The starting design is a helical minibinder of 63 residues that sits against the lysozyme inhibitor LprI-like N-terminal domain-containing protein from Gammaproteobacteria.

Target sequence: MTPCGDEEPELVNNMKMKYGAVLLSSLLTTSVLATSGEIDCAKAATNYEVNHCASIELEQAQEELQRYLKTSLDLNQDDRELSQAILNAQQSWEQYYEAHCQAILTKWREGTIRTTMVLTCKTQLTKLRTHELWASFLTYVDNTSPELPEPQM

Starting design: SRAEEIFEAFSEGLATLRAGGKPEGPLELIKMIFEARQNPAISNSSPEMRELIIALEDFLLKN

Folding the sequences together gives this model.
Amino acid sequence: MTPCGDEEPELVNNMKMKYGAVLLSSLLTTSVLATSGEIDCAKAATNYEVNHCASIELEQAQEELQRYLKTSLDLNQDDRELSQAILNAQQSWEQYYEAHCQAILTKWREGTIRTTMVLTCKTQLTKLRTHELWASFLTYVDNTSPELPEPQM
Amino acid sequence: SRAEEIFEAFSEGLATLRAGGKPEGPLELIKMIFEARQNPAISNSSPEMRELIIALEDFLLKN
Repeated sequence: MTPCGDEEPELVNNMKMKYGAVLLSSLLTTSVLATSGEIDCAKAATNYEVNHCASIELEQAQEELQRYLKTSLDLNQDDRELSQAILNAQQSWEQYYEAHCQAILTKWREGTIRTTMVLTCKTQLTKLRTHELWASFLTYVDNTSPELPEPQM
Repeated sequence: SRAEEIFEAFSEGLATLRAGGKPEGPLELIKMIFEARQNPAISNSSPEMRELIIALEDFLLKN
């Protein structure tokens, strides 16, 4: 099977061998040009900028889901039947998530916004799944505080 | 109301798109499309809202 590249960011720039005195000059000149290249998501307008920002939102939603899933599993680690059932449900959800958002891509396949539609579909389903895990496994019916705050929808 | 906010955003966005411009907040407009589709209190709030959603989606499907 193909080995995964474990490329730690060794910072291949191996930075030291290139740039002695030049660094001082670059520092003075880059202050004029330093603002190009960062995307301000409050002002995203082109398809590239919009999809970049939508991808960030999806990544954040996926990180949040993993946090809520891990907590759900950790609280139930001594109940092997329940923790396995949570994992099985998550696996089935992942198949549904990919299939549904693929159907969204198919619907929008001729539009230039098709990628944005897929990314937004995935973010929405991910946030809904996170809330479902929270409501099912991370709350209590008595006055006990939830294990994690109610996730943002 | 949220339906009125979305109606105004869709109206302005569609008018801008038809004029060949780029609407403000394109990602927010896409999110509002998903929100409206998931909530009949928004999508069925009026016949005008339904017609607006149809027109906006038709434009975006072709462009």

The binder's second helix lays P26, L27, I30 and F34 across a largely nonpolar target surface that includes V50, A54, M117 and T120. Its fourth helix rests against target W108 and I113, and its last residue reaches target T112. All structures and binding outcomes here are computational estimates, with no measurement behind them. Each variant is compared with the working design, the best so far.

## Position 63

What follows from N to Q at position 63?

Predicted binding is about the same, and the starting design stays. Binder N63 hydrogen bonds to target T112 through its backbone, whereas Q63 only grazes that residue, suggesting that these terminal bonds contribute little here.

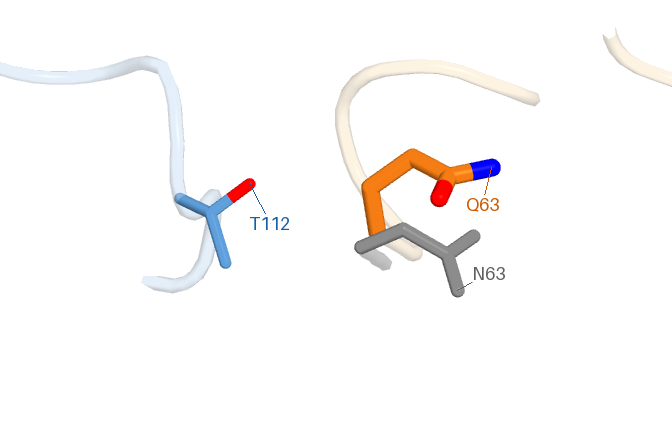
N to Q at position 63 beside target T112, with the old side chain gray, the new one orange and target residues blue. Only one of the repeated predictions is pictured each time, with dashes for its possible hydrogen bonds; the description keeps to bonds found in a majority of the models.

## Position 27

How does L to R at position 27 fare?

The substitution is computed to be unfavorable and is dropped. Arginine keeps leucine's contacts with target V50, C53 and A54, adding a hydrogen bond to the target's C41 backbone and a salt bridge to its E57. Elsewhere, binder Q38 loses target Q124. The cost of putting a charge against a nonpolar patch may outweigh the new bonds.

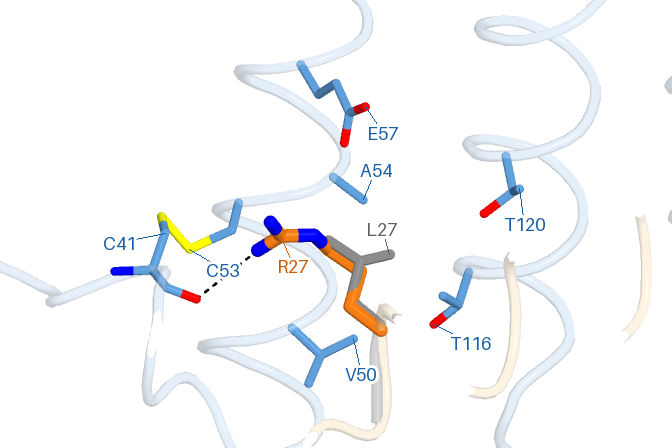
L to R at position 27, with target C41, V50, C53, A54 and E57.

## Positions 38 and 63

What happens when Q to M at position 38 accompanies N to Q at position 63?

The modelled interaction gets stronger, and both substitutions enter the working design. Methionine lies against target Q124, as glutamine did, while binder Q63 keeps a backbone hydrogen bond to target T112. Since Q63 alone made little difference, M38 is the likelier cause, though the contacts do not show why.

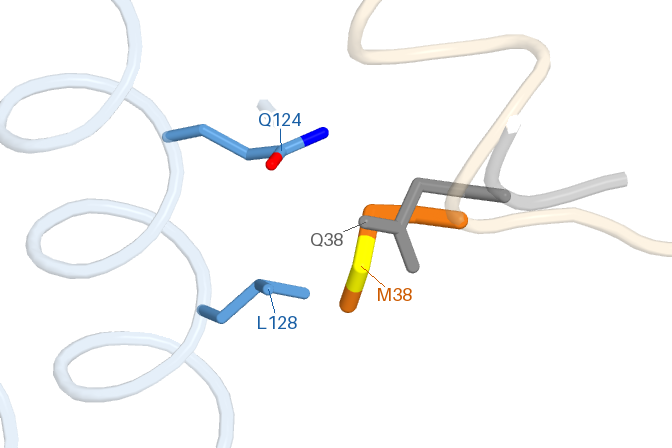
Q to M at position 38, near target Q124 and L128.

## Positions 27 and 63

What comes of L to E at position 27 with Q to V at position 63?

Predicted binding is far weaker, so neither is kept. Of leucine's target partners, glutamate retains only A54, and it brings a negative charge near target E57. Binder P26 also loses target A45 and V50. V63 preserves the backbone bond to target T112, so suspicion falls on position 27, although the pair does not isolate it.

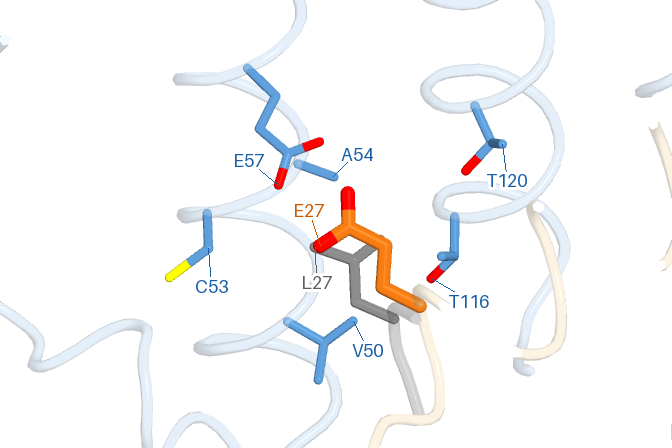
L to E at position 27, facing target V50, C53, A54 and E57.

## Positions 60 and 61

How does the design respond to L to I at position 60 plus L to Y at position 61?

The modelled interaction gets weaker, and both leucines stay. The new residues still meet target W108, and I60 still meets target I113, though binder P26 loses target A45. The altered shapes may fit less well, but neither substitution can be blamed separately.

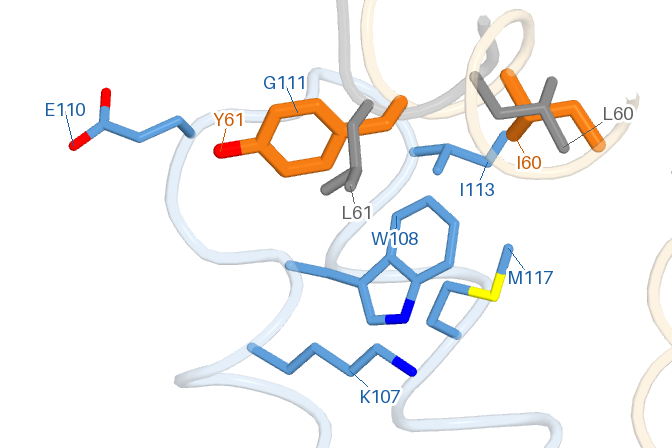
L to I at position 60 and L to Y at position 61, with target K107, W108 and I113.

## Position 61

What does L to R at position 61 do?

It is computed to be roughly neutral, and L61 remains. Arginine leans on target W108 as leucine did, and binder Q63 gains a bond between its backbone and that of target T112. Arginine's long side chain can plausibly stand in for leucine against an aromatic ring.

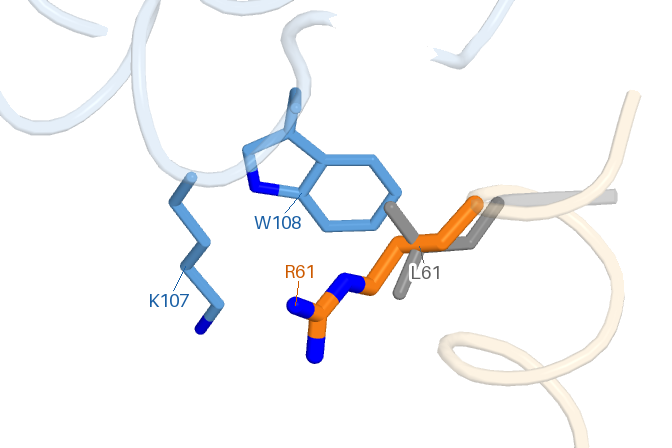
L to R at position 61, beside target K107 and W108.

## Position 30

What is the effect of I to S at position 30?

Predicted binding becomes much weaker, so isoleucine is retained. It nestles among target I113, T116, M117 and T120, whereas serine only brushes the last three. Other contacts shift too, with binder L27 losing target V50 and binder F34 trading target Q124 for I104. A small polar residue probably leaves this central space underfilled.

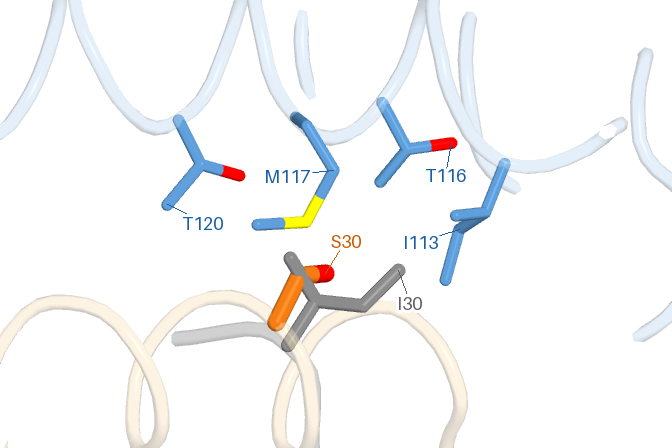
I to S at position 30, among target I113, T116, M117 and T120.

## Position 26

How does P to D at position 26 compare?

It is computed to be strongly unfavorable and is set aside. Proline covers target A44, A45 and V50, while aspartate makes only glancing contact with V50. These nonpolar side chains offer a carboxylate little, and proline's rigidity may also help shape the start of the helix.

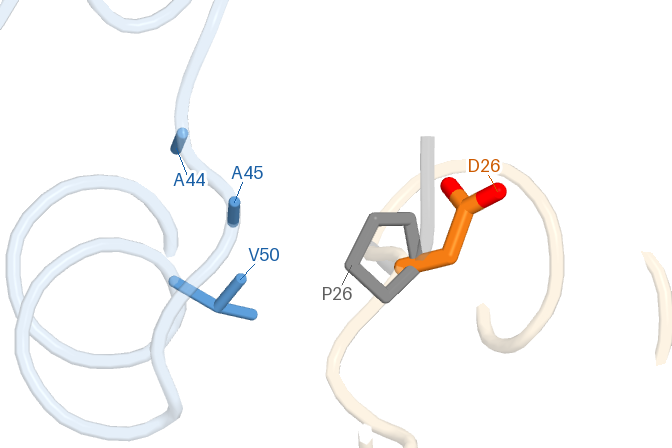
P to D at position 26, opposite target A44, A45 and V50.

## Position 63 again

Where does Q to K at position 63 lead?

Predicted binding is weaker, and Q63 stays. The backbone hydrogen bond to target T112 survives, as it needs no particular side chain. Binder P26 loses target A45, but the local contacts do not explain the result.

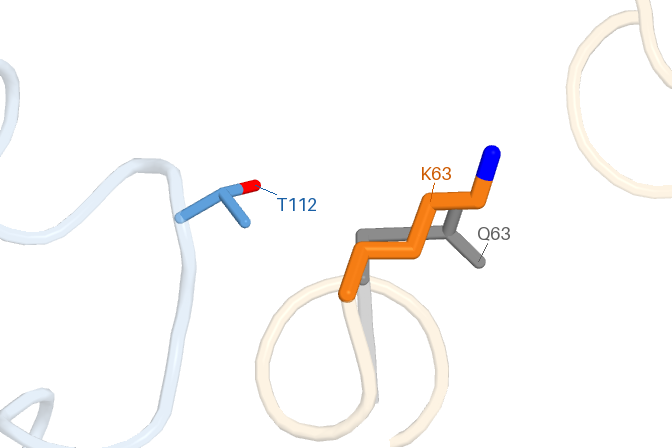
Q to K at position 63, next to target T112.

## Position 27 again

What about L to S at position 27?

The modelled interaction gets much weaker, so leucine stays. Its contacts with target V50, C53 and A54 dwindle to a faint touch on V50, and binder P26 loses target A45. Taken with the arginine and glutamate variants, this suggests that the patch needs both bulk and nonpolar character.

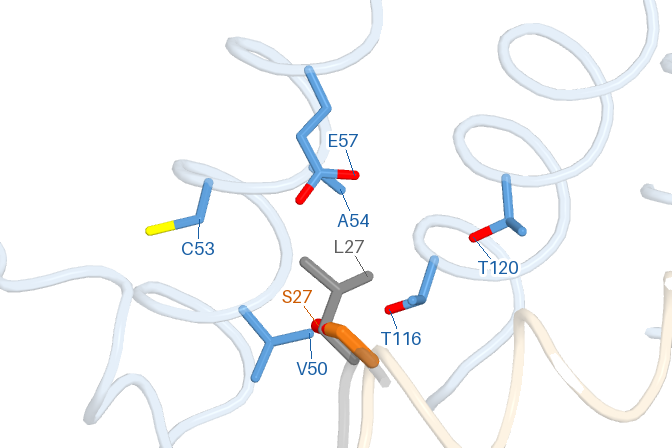
L to S at position 27, with target V50, C53 and A54.

## Position 59

What results from F to E at position 59?

The substitution is computed to be favorable and joins the working design. Neither residue has a lasting contact with the target, so the contacts offer no explanation. Glutamate may suit a solvent-facing position better or help the fourth helix hold its shape.

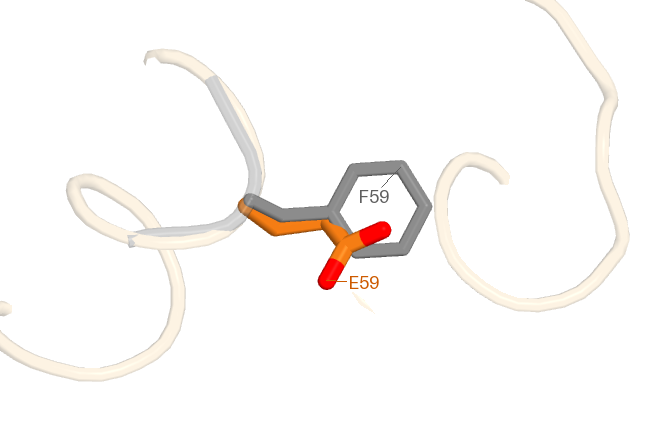
F to E at position 59, with no target residue near enough to draw.

## Position 22

How does K to E at position 22 turn out?

Predicted binding is essentially unchanged, and K22 is kept. This loop lysine only skims target A45, and glutamate finds no consistent partner. The position seems too peripheral for its charge to matter.

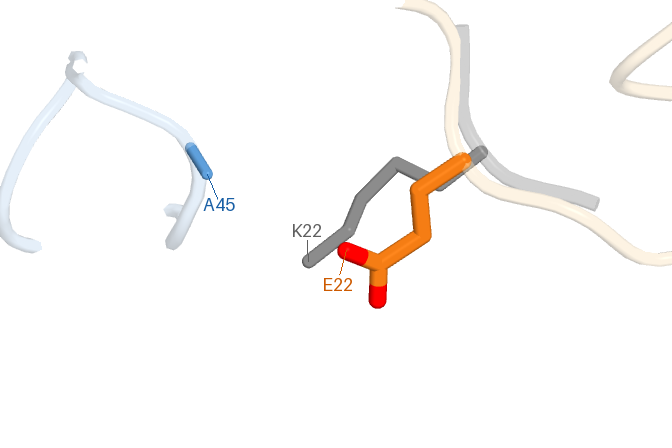
K to E at position 22, near target A45.

## Positions 34 and 57

What happens with F to N at position 34 together with E to Y at position 57?

The pair is computed to be highly unfavorable and is discarded. In the working design, F34 rests against target M117, T120, C121 and Q124, while binder E57 meets target W108 and forms a salt bridge with target K107. The variant cannot be placed reliably on the target, so its contacts are unknown. Either substitution, or both, could be responsible.

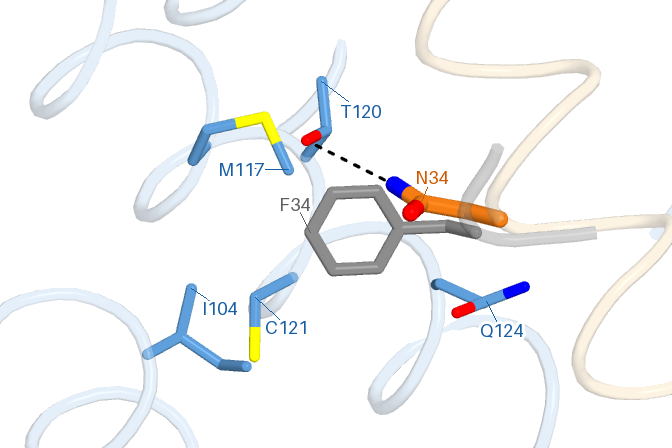
F to N at position 34, with target M117, T120, C121 and Q124.

## Position 28

What does E to Y at position 28 bring?

The modelled interaction holds about level, and E28 remains. Tyrosine removes a negative charge near target E57 but forms no stable contact of its own. The apparent repulsion probably costs little, perhaps because water screens it.

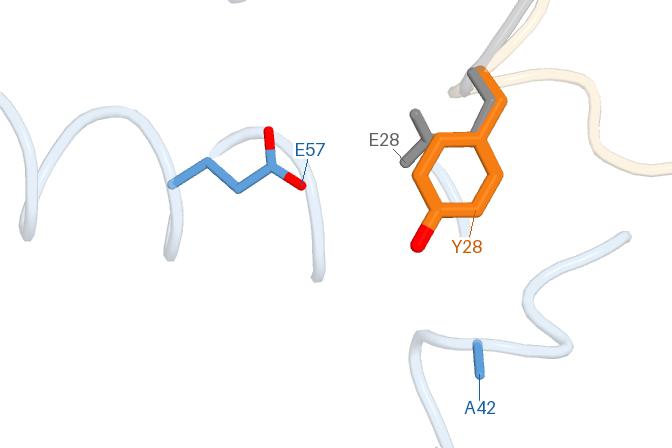
E to Y at position 28, near target A42 and E57.

## Position 34

How does F to Y at position 34 fare?

Predicted binding is far weaker, and phenylalanine stays. Tyrosine still contacts target M117, T120 and C121 and adds a hydrogen bond to the M117 backbone, while binder M38 reaches target L128. However, position 34 loses both its packing and its backbone bond with target Q124. Accommodating the hydroxyl may displace the ring from a snug site.

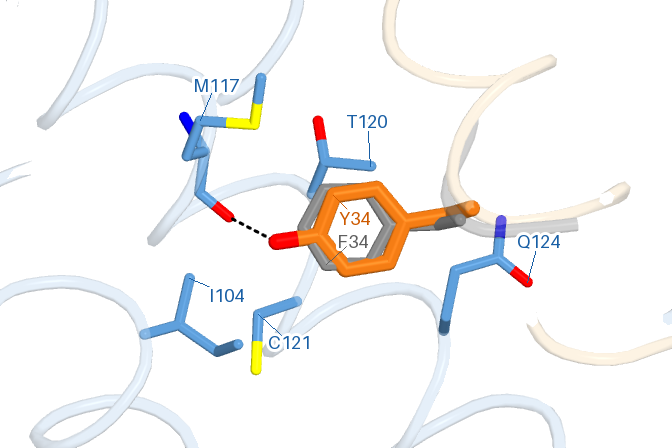
F to Y at position 34, among target M117, T120, C121 and Q124.

## Position 34 again

And what of F to S at position 34?

The modelled interaction gets weaker, and the substitution is dropped. Serine gives up target M117 and C121 and scarcely reaches T120 and Q124. The penalty is smaller than tyrosine's, so leaving this site underfilled may cost less than forcing in a poorly fitting ring.

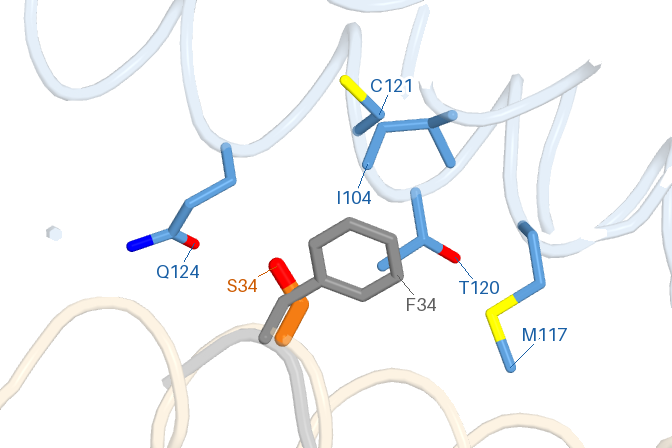
F to S at position 34, facing target M117, T120, C121 and Q124.

## Position 38

What follows from M to A at position 38?

Predicted binding is stronger, and alanine is carried forward. Methionine lies against target Q124, which alanine hardly reaches, so added contact cannot explain the gain. Alanine's preference for helices, or reduced crowding one turn from binder F34, could account for it.

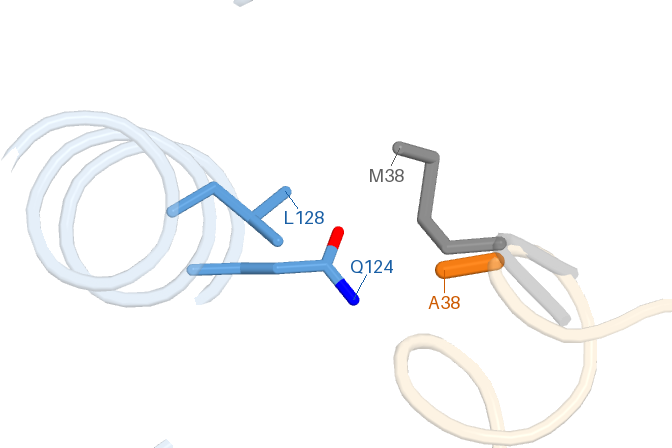
M to A at position 38, beside target Q124 and L128.

## What the target wants

The best design overall combines Q to A at position 38, F to E at position 59 and N to Q at position 63. Its predicted binding is far stronger than the starting design's, and its interface is modelled with confidence.

Final design: SRAEEIFEAFSEGLATLRAGGKPEGPLELIKMIFEARANPAISNSSPEMRELIIALEDELLKQ

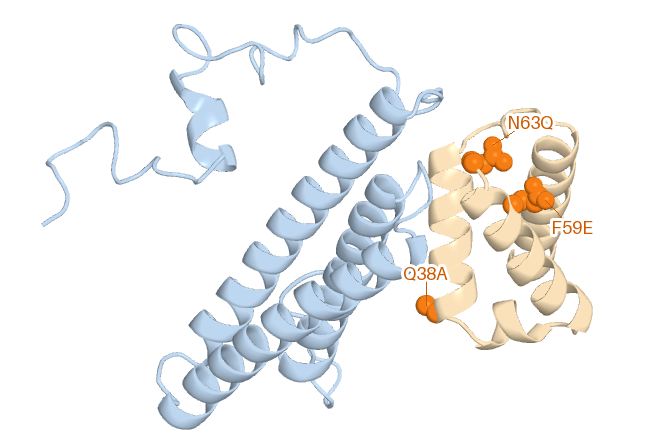
The final complex, with the target pale blue, the binder pale orange and side chains that differ from the start as orange spheres.

The predictions favor a nonpolar ridge on the binder's second helix: proline at 26 against target A45 and V50, leucine at 27 against V50, C53 and A54, isoleucine at 30 among I113, T116, M117 and T120, and phenylalanine at 34 against M117, T120, C121 and Q124. On the fourth helix, L60 and L61 cover target W108, with arginine tolerated at 61. Modelled salt bridges join binder K31 to target E57 and binder E57 to target K107, though neither is tested alone.

Around this core, the predictions favor small alanine at 38, glutamate over phenylalanine at 59, and a neutral amide over lysine at 63. They disfavor charge at 26 or 27, small polar residues at 27, 30 or 34, and a hydroxyl on the ring at 34, even when the substitution offers a new hydrogen bond.